The target is a thioesterase superfamily protein from Alphaproteobacteria.

Target sequence: MTLDEANEVLRERFAPWIQDLRLAIEAIHDGRVRMRLPNSPHIARTGGMICGQALMATADTAMVFAVASRFGGFREMATVTQNTSFLRAARAGDLIAEIRILKAGRTLVFGEATMTVEGEDEPAAHATMTYAIAPAKA

Starting binder sequence: DEYEEEIKRLLKEFFELLDELEEFFEKNKKNEKAQRMYRIAVTLEEIMLKLASRGSGSSSEEIAEYFLDAMEDIVDFRKEFLEELKAQQ

Modelled complex:
């Protein structure tokens, strides 16, 4: 899956409110995704922080592409869990989400997202994710 | 039955690995990377118990095998995760 193909899917095939986040994939390869969430007033809360809902949606969306890049195409899958820890306020810059698959099993895929404001060293948030892959169809 | 015995085996293996993980995290509790890895490990227990419950209650062979495969994935992941943590020392 090329970067251009992935970004076209992201712009066109997700729910309208996900498209409104204006997410951009900056790198995609074999279960690793680098995704940008532009910082805009639309997703800011009191104090100018990016709202937690946007961070969680970014991680979940990026994991779909990480899985597709590992399996050579999109698979029917459902989120089993996402556990997100909010560690620092995300202000004054775009958010960079680095996703990697930790384990690709027969039925479950485990991943993590490390989310950092561009230019900062310490993550603003960390998520663990588990997705269930639908059984193969004939 | 056969599925119940396999579920019991996987749960036993999973919780034996948990003891090793707890020893590692206790020795490394000030390490920020270890804390991140701990968060990963904690979520696996909840998923494992839910899968075991749903698998043992299933009357469909296909559904029971699906949950069994998922439980095997969790056990395999925990083994690999523990090995990775040990190699980083």
């Amino acid at each position: 899956m090329t970067l251009d193909e992935a970004n076209e899917v992201l712009r066109e095939r997700f729910a309208p409110w996900i498209q409104d986040l204006r997410l951009a994939i900056e790198a995609i390869h074999d279960g690793r995704v680098r995704m940008r969430l532009p910082n805009s007033p639309h997703i800011a809360r009191t104090g100018g922080m990016i709202c937690g809902q946007a961070l969680m949606a970014t991680a979940d969306t990026a994991m779909v592409f990480a899985v597709a890049s590992r399996f050579g195409g999109f698979r029917e899958m459902a989120t089993v869990t996402q556990n997100t820890s909010f560690l620092r306020a995300a202000r004054a810059g775009d958010l960079i989400a680095e996703i990697r698959i930790l384990k690709a099993g027969r039925t479950l895929v485990f991943g993590e997202a490390t989310m950092t404001v561009e230019g900062e060293d310490e993550p603003a948030a960390h998520a663990t994710m588990t997705y269930a892959i639908a059984p193969a169809k004939a | 039955d056969e599925y119940e015995e396999e579920i019991k085996r996987l749960l036993k293996e999973f919780f034996e690995l948990l003891d090793e993980l707890e020893e590692f995290f206790e020795k490394n509790k000030k390490n920020e990377k270890a804390q991140r890895m701990y968060r990963i490990a904690v979520t696996l227990e909840e998923i494992m118990l839910k899968l075991a419950s749903r698998g043992s209650g299933s009357s469909s062979e296909e559904i029971a095998e699906y949950f069994l495969d998922a439980m095997e994935d969790i056990v395999d992941f925990r083994k690999e995760f523990l090995e990775e943590l040990k190699a980083q020392q």

All structures and effects on binding described here are a model's predictions, presumably reasonable guesses, and none has been measured.

## Mutant 1

What does L51F+E72M+I74P do to the starting binder? It is predicted to weaken binding, and the binder can no longer be placed reliably. Binder L51 and E72 only graze the target, but I74, in helix 3, rests against target L108 and F110. Proline disrupts helices, making I74P the likeliest cause, though it is not tested alone.

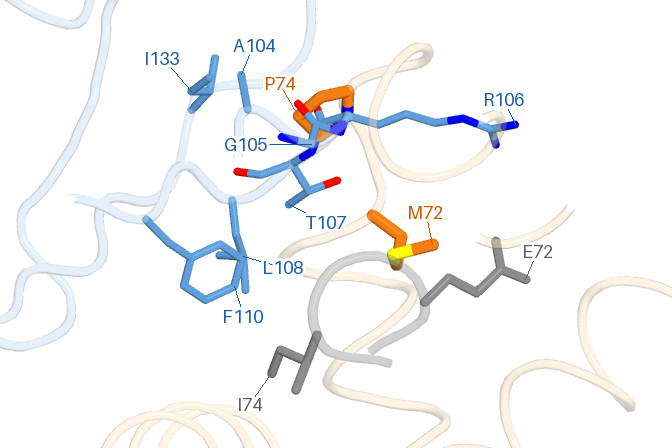
I74P and E72M laid onto the earlier pose near target R106, L108 and F110, with old side chains gray, new ones orange and target residues blue. Each close-up shows one of several predicted models, with close polar atoms joined by dashes; a bond that most other predictions lack is treated as absent in the text.

## Mutant 2

How does A70F+D73E+E80Y fare? The model predicts weaker binding and an uncertain pose. In the starting binder's helix 3, A70 sits against target T107 and L108, D73 hydrogen-bonds to the target backbone from R106 to L108, and E80 forms a salt bridge with target K103. Crowding at 70, extra length at 73 or the lost charge at 80 could each be responsible.

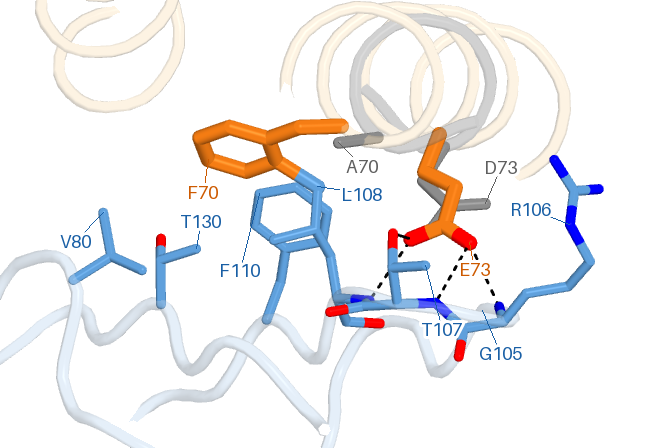
D73E and A70F beside target R106, T107 and L108.

## Mutant 3

What happens with D73V+E80M? Binding is predicted to weaken, with no dependable placement. Both replacements trade a carboxylate for a nonpolar side chain. Valine cannot make the side-chain hydrogen bonds of binder D73, and methionine cannot pair with the charge of target K103. Their effects cannot be separated here.

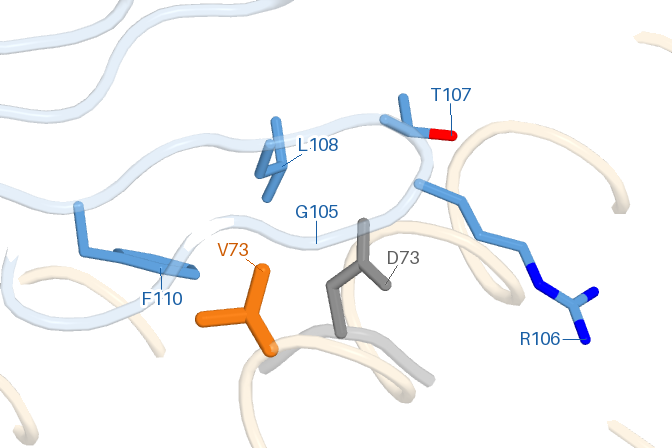
D73V laid onto the earlier pose, near target G105 to L108.

## Mutant 4

What about D73S alone? This too is predicted to weaken binding and leaves the pose in doubt. Backbone NH groups in a loop can cradle a carboxylate, which is probably how target R106 to L108 hold the binder's aspartate. Serine is polar, but shorter and uncharged, and seems unable to fill that role.

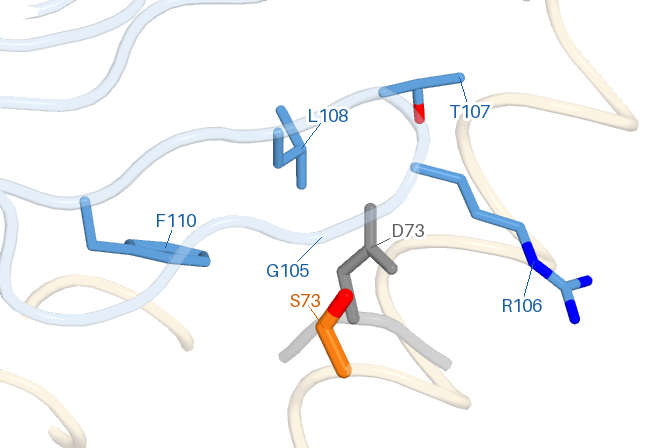
D73S beside target G105 to L108 and F110.

## Mutant 5

How does F77M change things? Predicted binding weakens, and no trustworthy pose emerges. Binder F77, a turn along helix 3 from D73, lies against target L102, K103 and F110. Methionine is also hydrophobic, so the result suggests that this strand surface prefers a broad, rigid ring to a flexible chain.

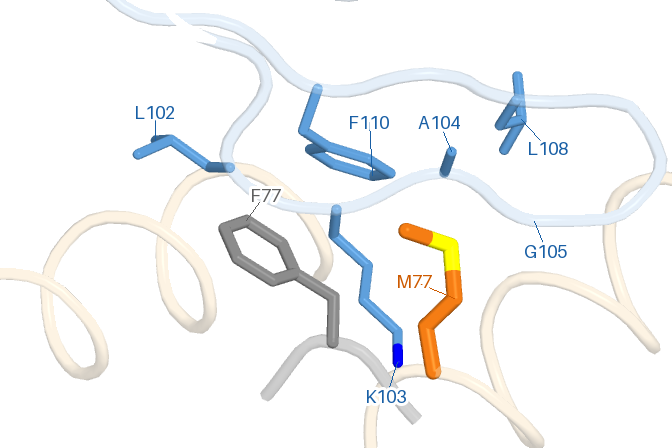
F77M beside target L102, K103 and F110.

## Mutant 6

What comes of I47Q+L51Q+D69V? The mutant is predicted to weaken binding, and its position on the target is unclear. Binder I47, in helix 2, touches target T81 and T130, L51 brushes target L108, and D69 forms a salt bridge with target R106. The replacements remove both nonpolar surface and a charge pair, and either loss may matter.

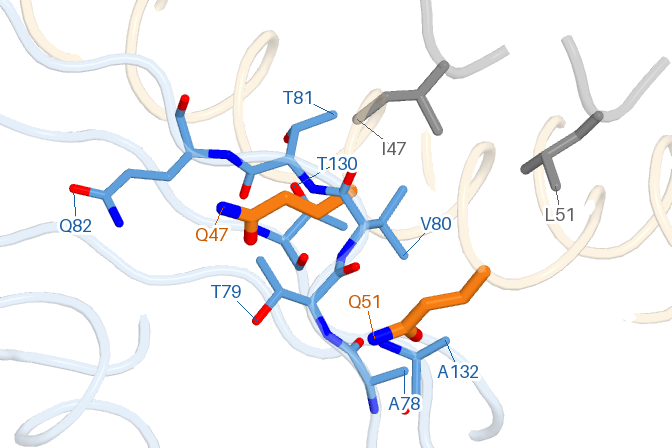
I47Q and L51Q laid onto the earlier pose, near target V80, T81 and T130.

## Mutant 7

What is the effect of A70S? It is predicted to strengthen binding. The binder's alanine simply rests against target T107 and L108, whereas serine keeps the L108 contact and hydrogen-bonds to T107. Binder D73 also gains a hydrogen bond to target T107 and contact with R106. A small hydroxyl appears to extend the polar network around this loop without crowding it. A70S is carried forward as the running best.

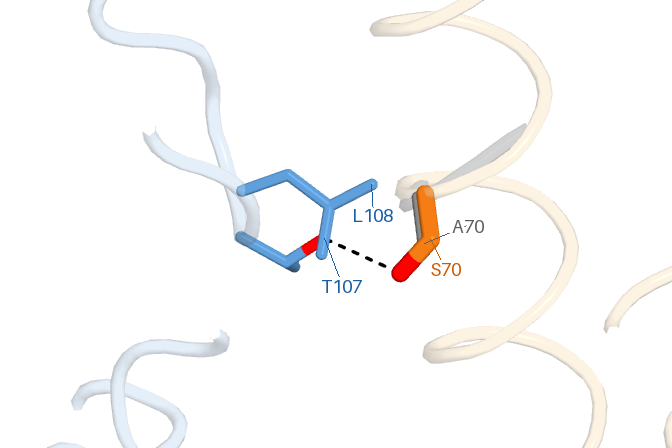
A70S beside target T107 and L108.

## Mutant 8

How does D73Q compare with the running best? It is predicted to weaken binding sharply, leaving no reliable pose. Binder D73 now bonds to target T107 as well as to the loop backbone. Glutamine can form hydrogen bonds, but it is longer and neutral. Together with D73S, this suggests that polarity alone is not enough here.

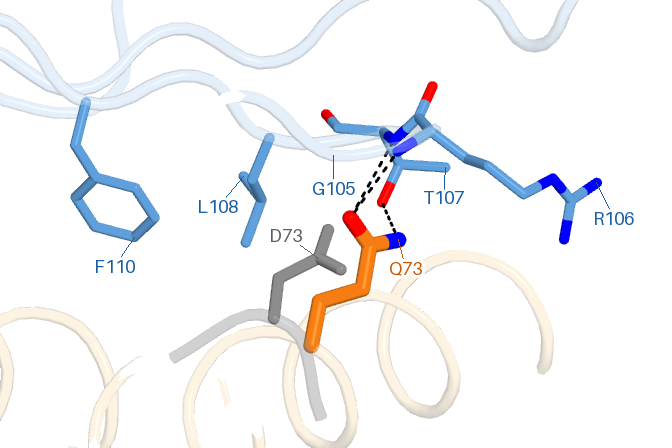
D73Q beside target G105 to L108 and F110.

## Mutant 9

What follows from T43L+I47Q+D73I? Much weaker binding is predicted, and the placement is uncertain. Binder T43, in helix 2, hydrogen-bonds to target N83 and T128, which leucine's side chain cannot do, while I47Q makes a nonpolar contact polar. Losing D73 could suffice as an explanation, so little is learned about the other two replacements.

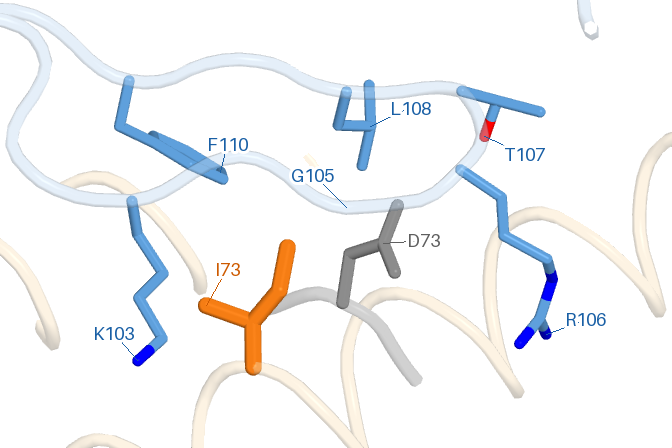
D73I beside target G105 to L108 and F110.

## Mutant 10

Where does R36D+L51Y+Y66V lead? It is predicted to weaken binding, and the pose shifts. Binder R36 forms a salt bridge with target E112 and touches H126, but lies near the like-charged R100. The new aspartate pairs with R100 instead. Meanwhile, binder Y66 touches target T107 and P135 and hydrogen-bonds to the I133 backbone, whereas neither V66 nor Y51 keeps a steady contact. Binder R39 also loses its hold on target H126. These losses seem to outweigh the new charge pairing.

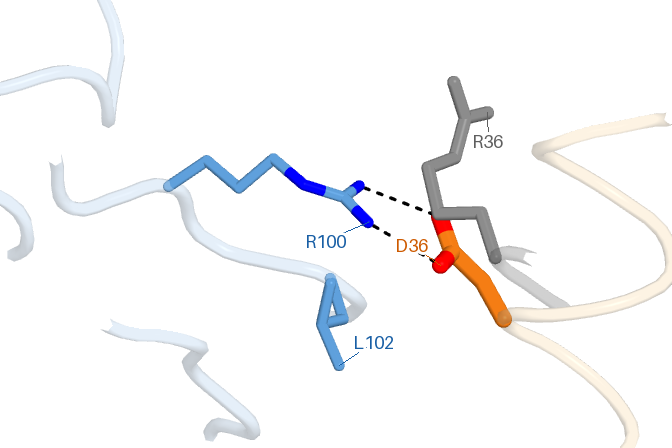
R36D near target R100 and L102, with the old binder laid onto the new pose.

## Mutant 11

What does I40Y+T43S bring? It is predicted to strengthen binding greatly. Binder I40, in helix 2, touches target L102 and T128. Tyrosine keeps both, reaches F110, and hydrogen-bonds to T130 and the M129 backbone. Binder S43 makes no lasting contact, giving up threonine's bonds to target N83 and T128.

A ring tipped with a hydroxyl suits this partly nonpolar, partly polar sheet and probably drives the gain, although the smaller serine may help make room. Both replacements join A70S in the running best.

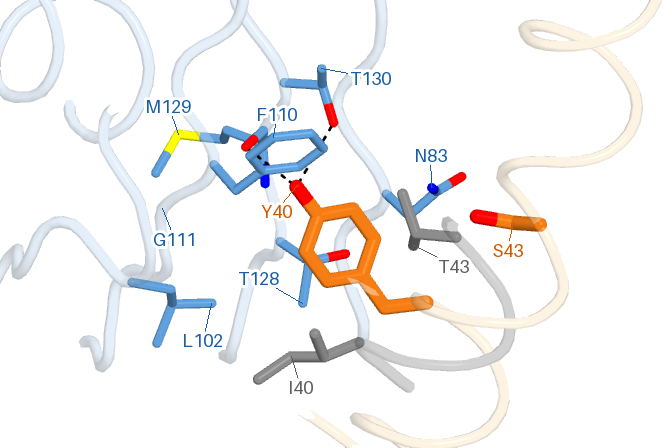
I40Y and T43S near target N83, F110, T128, M129 and T130.

## Mutant 12

How does I47D+D69M+D73N turn out? Predicted binding weakens steeply, with no settled pose. I47D puts a charge where the binder touches target V80 and T81, and D69M removes the salt bridge to target R106. Asparagine nearly matches aspartate in shape, so the result is consistent with a need for charge at binder position 73, but the other replacements prevent a firm conclusion.

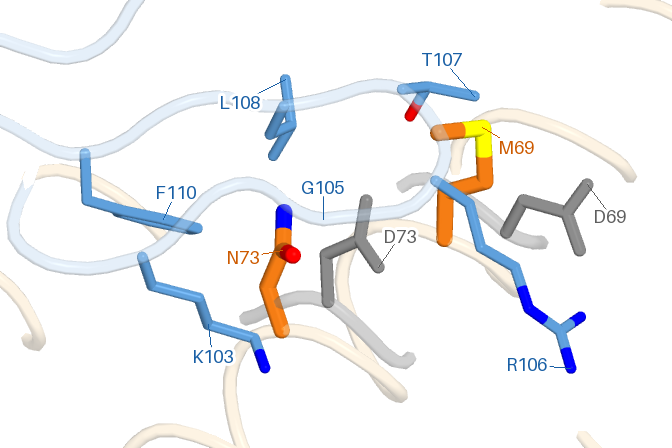
D73N and D69M laid onto the earlier pose, near target G105 to L108.

## Mutant 13

What about R36I+E62Y+D73E? The model predicts far weaker binding and cannot place the binder with confidence. Isoleucine cannot keep the hydrogen bond from binder R36 to target H126, and binder E62 only skims target A138. Glutamate preserves the charge at 73 but adds a carbon. As in mutant 2, it may be too long for the loop, though neither mutant isolates it.

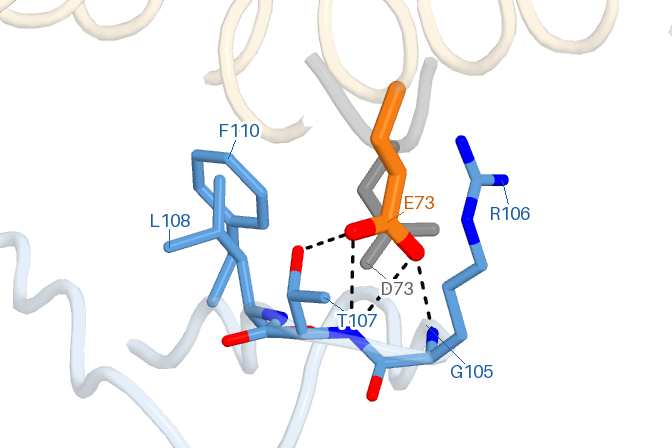
D73E beside target G105 to L108 and F110.

## Mutant 14

What is the result of R36H+Y40H? Binding is predicted to weaken substantially. Binder H36 still touches target H126, but its hydrogen bond goes to S85. Binder H40 retains the contacts with target F110 and T128 and the bond to T130, while losing L102 and the M129 backbone. Binder S70 also loses a backbone hydrogen bond with target T107. Histidine's shorter reach at 40 is a plausible cause, though R36H may contribute.

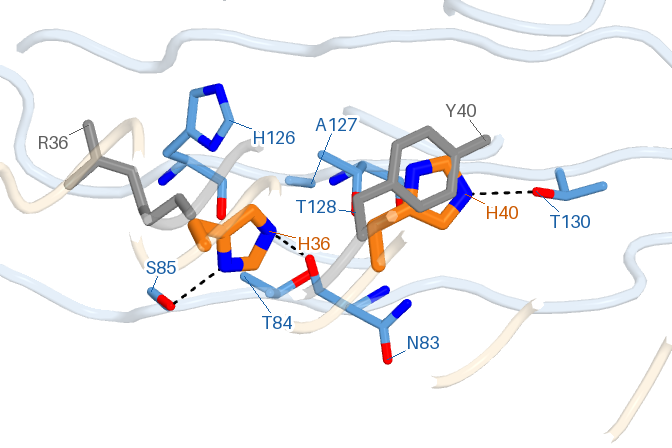
Y40H and R36H near target S85, H126, T128 and T130.

## Mutant 15

How does D73W+I74W perform? It is predicted to weaken binding severely, and the pose becomes unreliable. Binder D73 and I74 both lie close against target L108 and F110. Two tryptophans probably overfill this space, besides removing the carboxylate that holds the target loop.

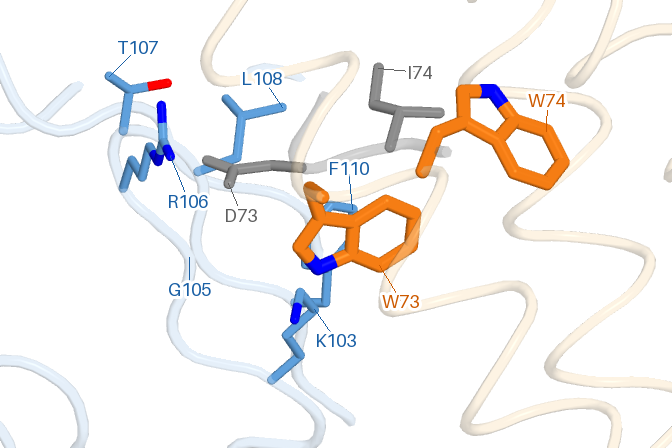
D73W and I74W laid onto the earlier pose, near target G105 to L108 and F110.

## Mutant 16

What happens with E62R+Y66H+D73G? A large loss of binding is predicted, with no clear placement. Binder E62 is peripheral, but Y66 and D73 both hydrogen-bond to target backbone. Histidine may fall short of target I133, and glycine offers the loop no side chain while also tending to loosen helices.

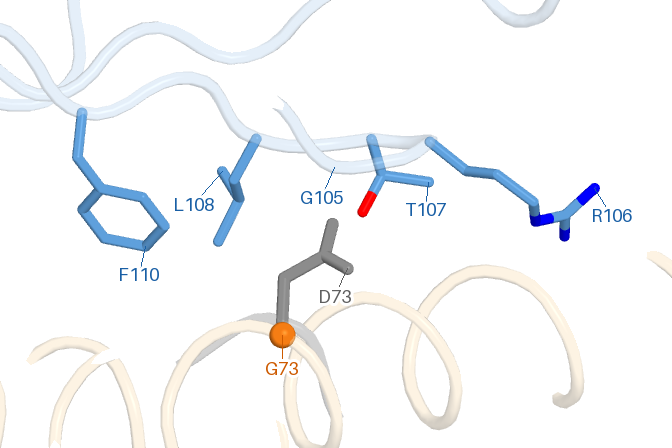
D73G beside target G105 to L108 and F110.

## Mutant 17

What does D1S+R36Y+A64K do? It is predicted to strengthen binding. Binder positions 1 and 64 make no steady target contact before or after. Y36 lies against target H126 without arginine's hydrogen bond. Nearby, binder E32 gains contact with target L87 and a salt bridge to R88, though it also sits near the like-charged E122. A ring against histidine may be favorable, but the contacts do not settle which replacement helps. All three enter the running best.

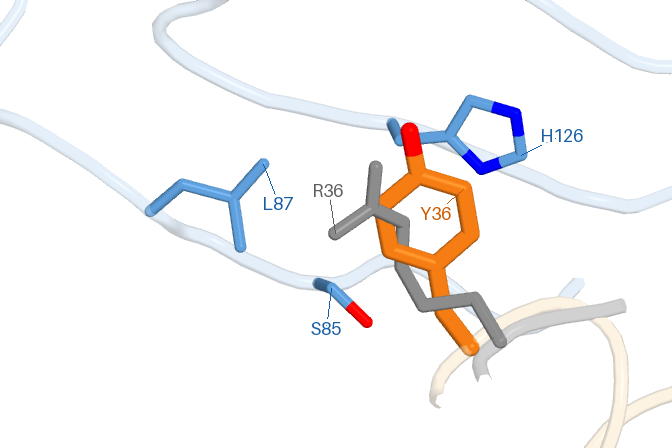
R36Y near target S85, L87 and H126.

## Mutant 18

How does Y66F+E84Y fare? It is predicted to weaken binding considerably, and the model finds no dependable pose. Phenylalanine keeps the ring of binder Y66 but lacks the hydroxyl that presumably bonds to the target I133 backbone. Binder E84 has no steady target contact. The missing hydroxyl is a tempting explanation, yet mutant 10 retains a pose with valine here, so E84Y may also matter.

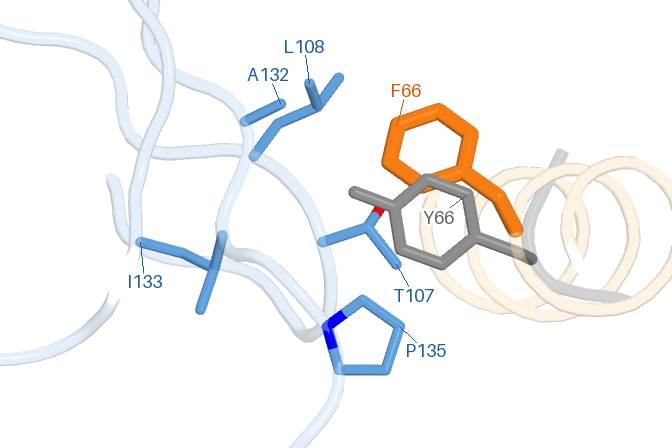
Y66F near target T107, I133 and P135.

## The final design

The overall best is mutant 17, which carries D1S+R36Y+I40Y+T43S+A64K+A70S. It is predicted to bind far more strongly than the starting binder, and its interface is modelled with confidence.

Final binder sequence: SEYEEEIKRLLKEFFELLDELEEFFEKNKKNEKAQYMYRYAVSLEEIMLKLASRGSGSSSEEIKEYFLDSMEDIVDFRKEFLEELKAQQ

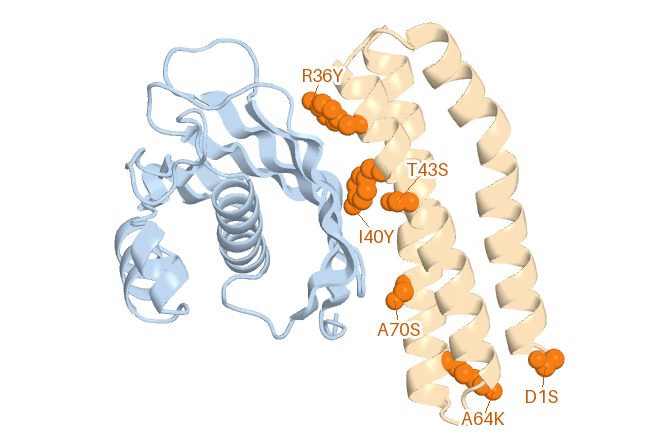
The whole final complex, with the target pale blue, the binder pale orange and side chains that differ from the start as orange spheres.

## What this target wants

The predictions favor aspartate at binder position 73, holding the target loop from G105 to L108. Every mutant that replaces it loses a reliable pose, including the single replacements with serine and glutamine. Beside it, they favor a small hydroxyl, S70, bonded to target T107.

On the target's sheet, the favored design places the ring of binder F77 against L102, K103 and F110, with nonpolar L44, I47 and I74 covering F110, V80 and L108. Binder Y40, introduced with S43, combines ring contact with hydrogen bonds to target M129 and T130. Binder Y66 reaches target P135 and the I133 backbone, and Y36 rests on target H126, though none of these tyrosines is tested alone.

At the edges, the modelled interface pairs opposite charges: binder D69 and E72 with target R106, E80 with K103, E32 with R88, and K33 with E112. Their individual worth is unknown.

The predictions argue most clearly against replacing binder D73 or trading F77 for methionine. Mutants with several replacements also suggest avoiding proline or great bulk at 74, a large ring at 70, polar side chains at 47, and the loss of tyrosine at 40 or 66.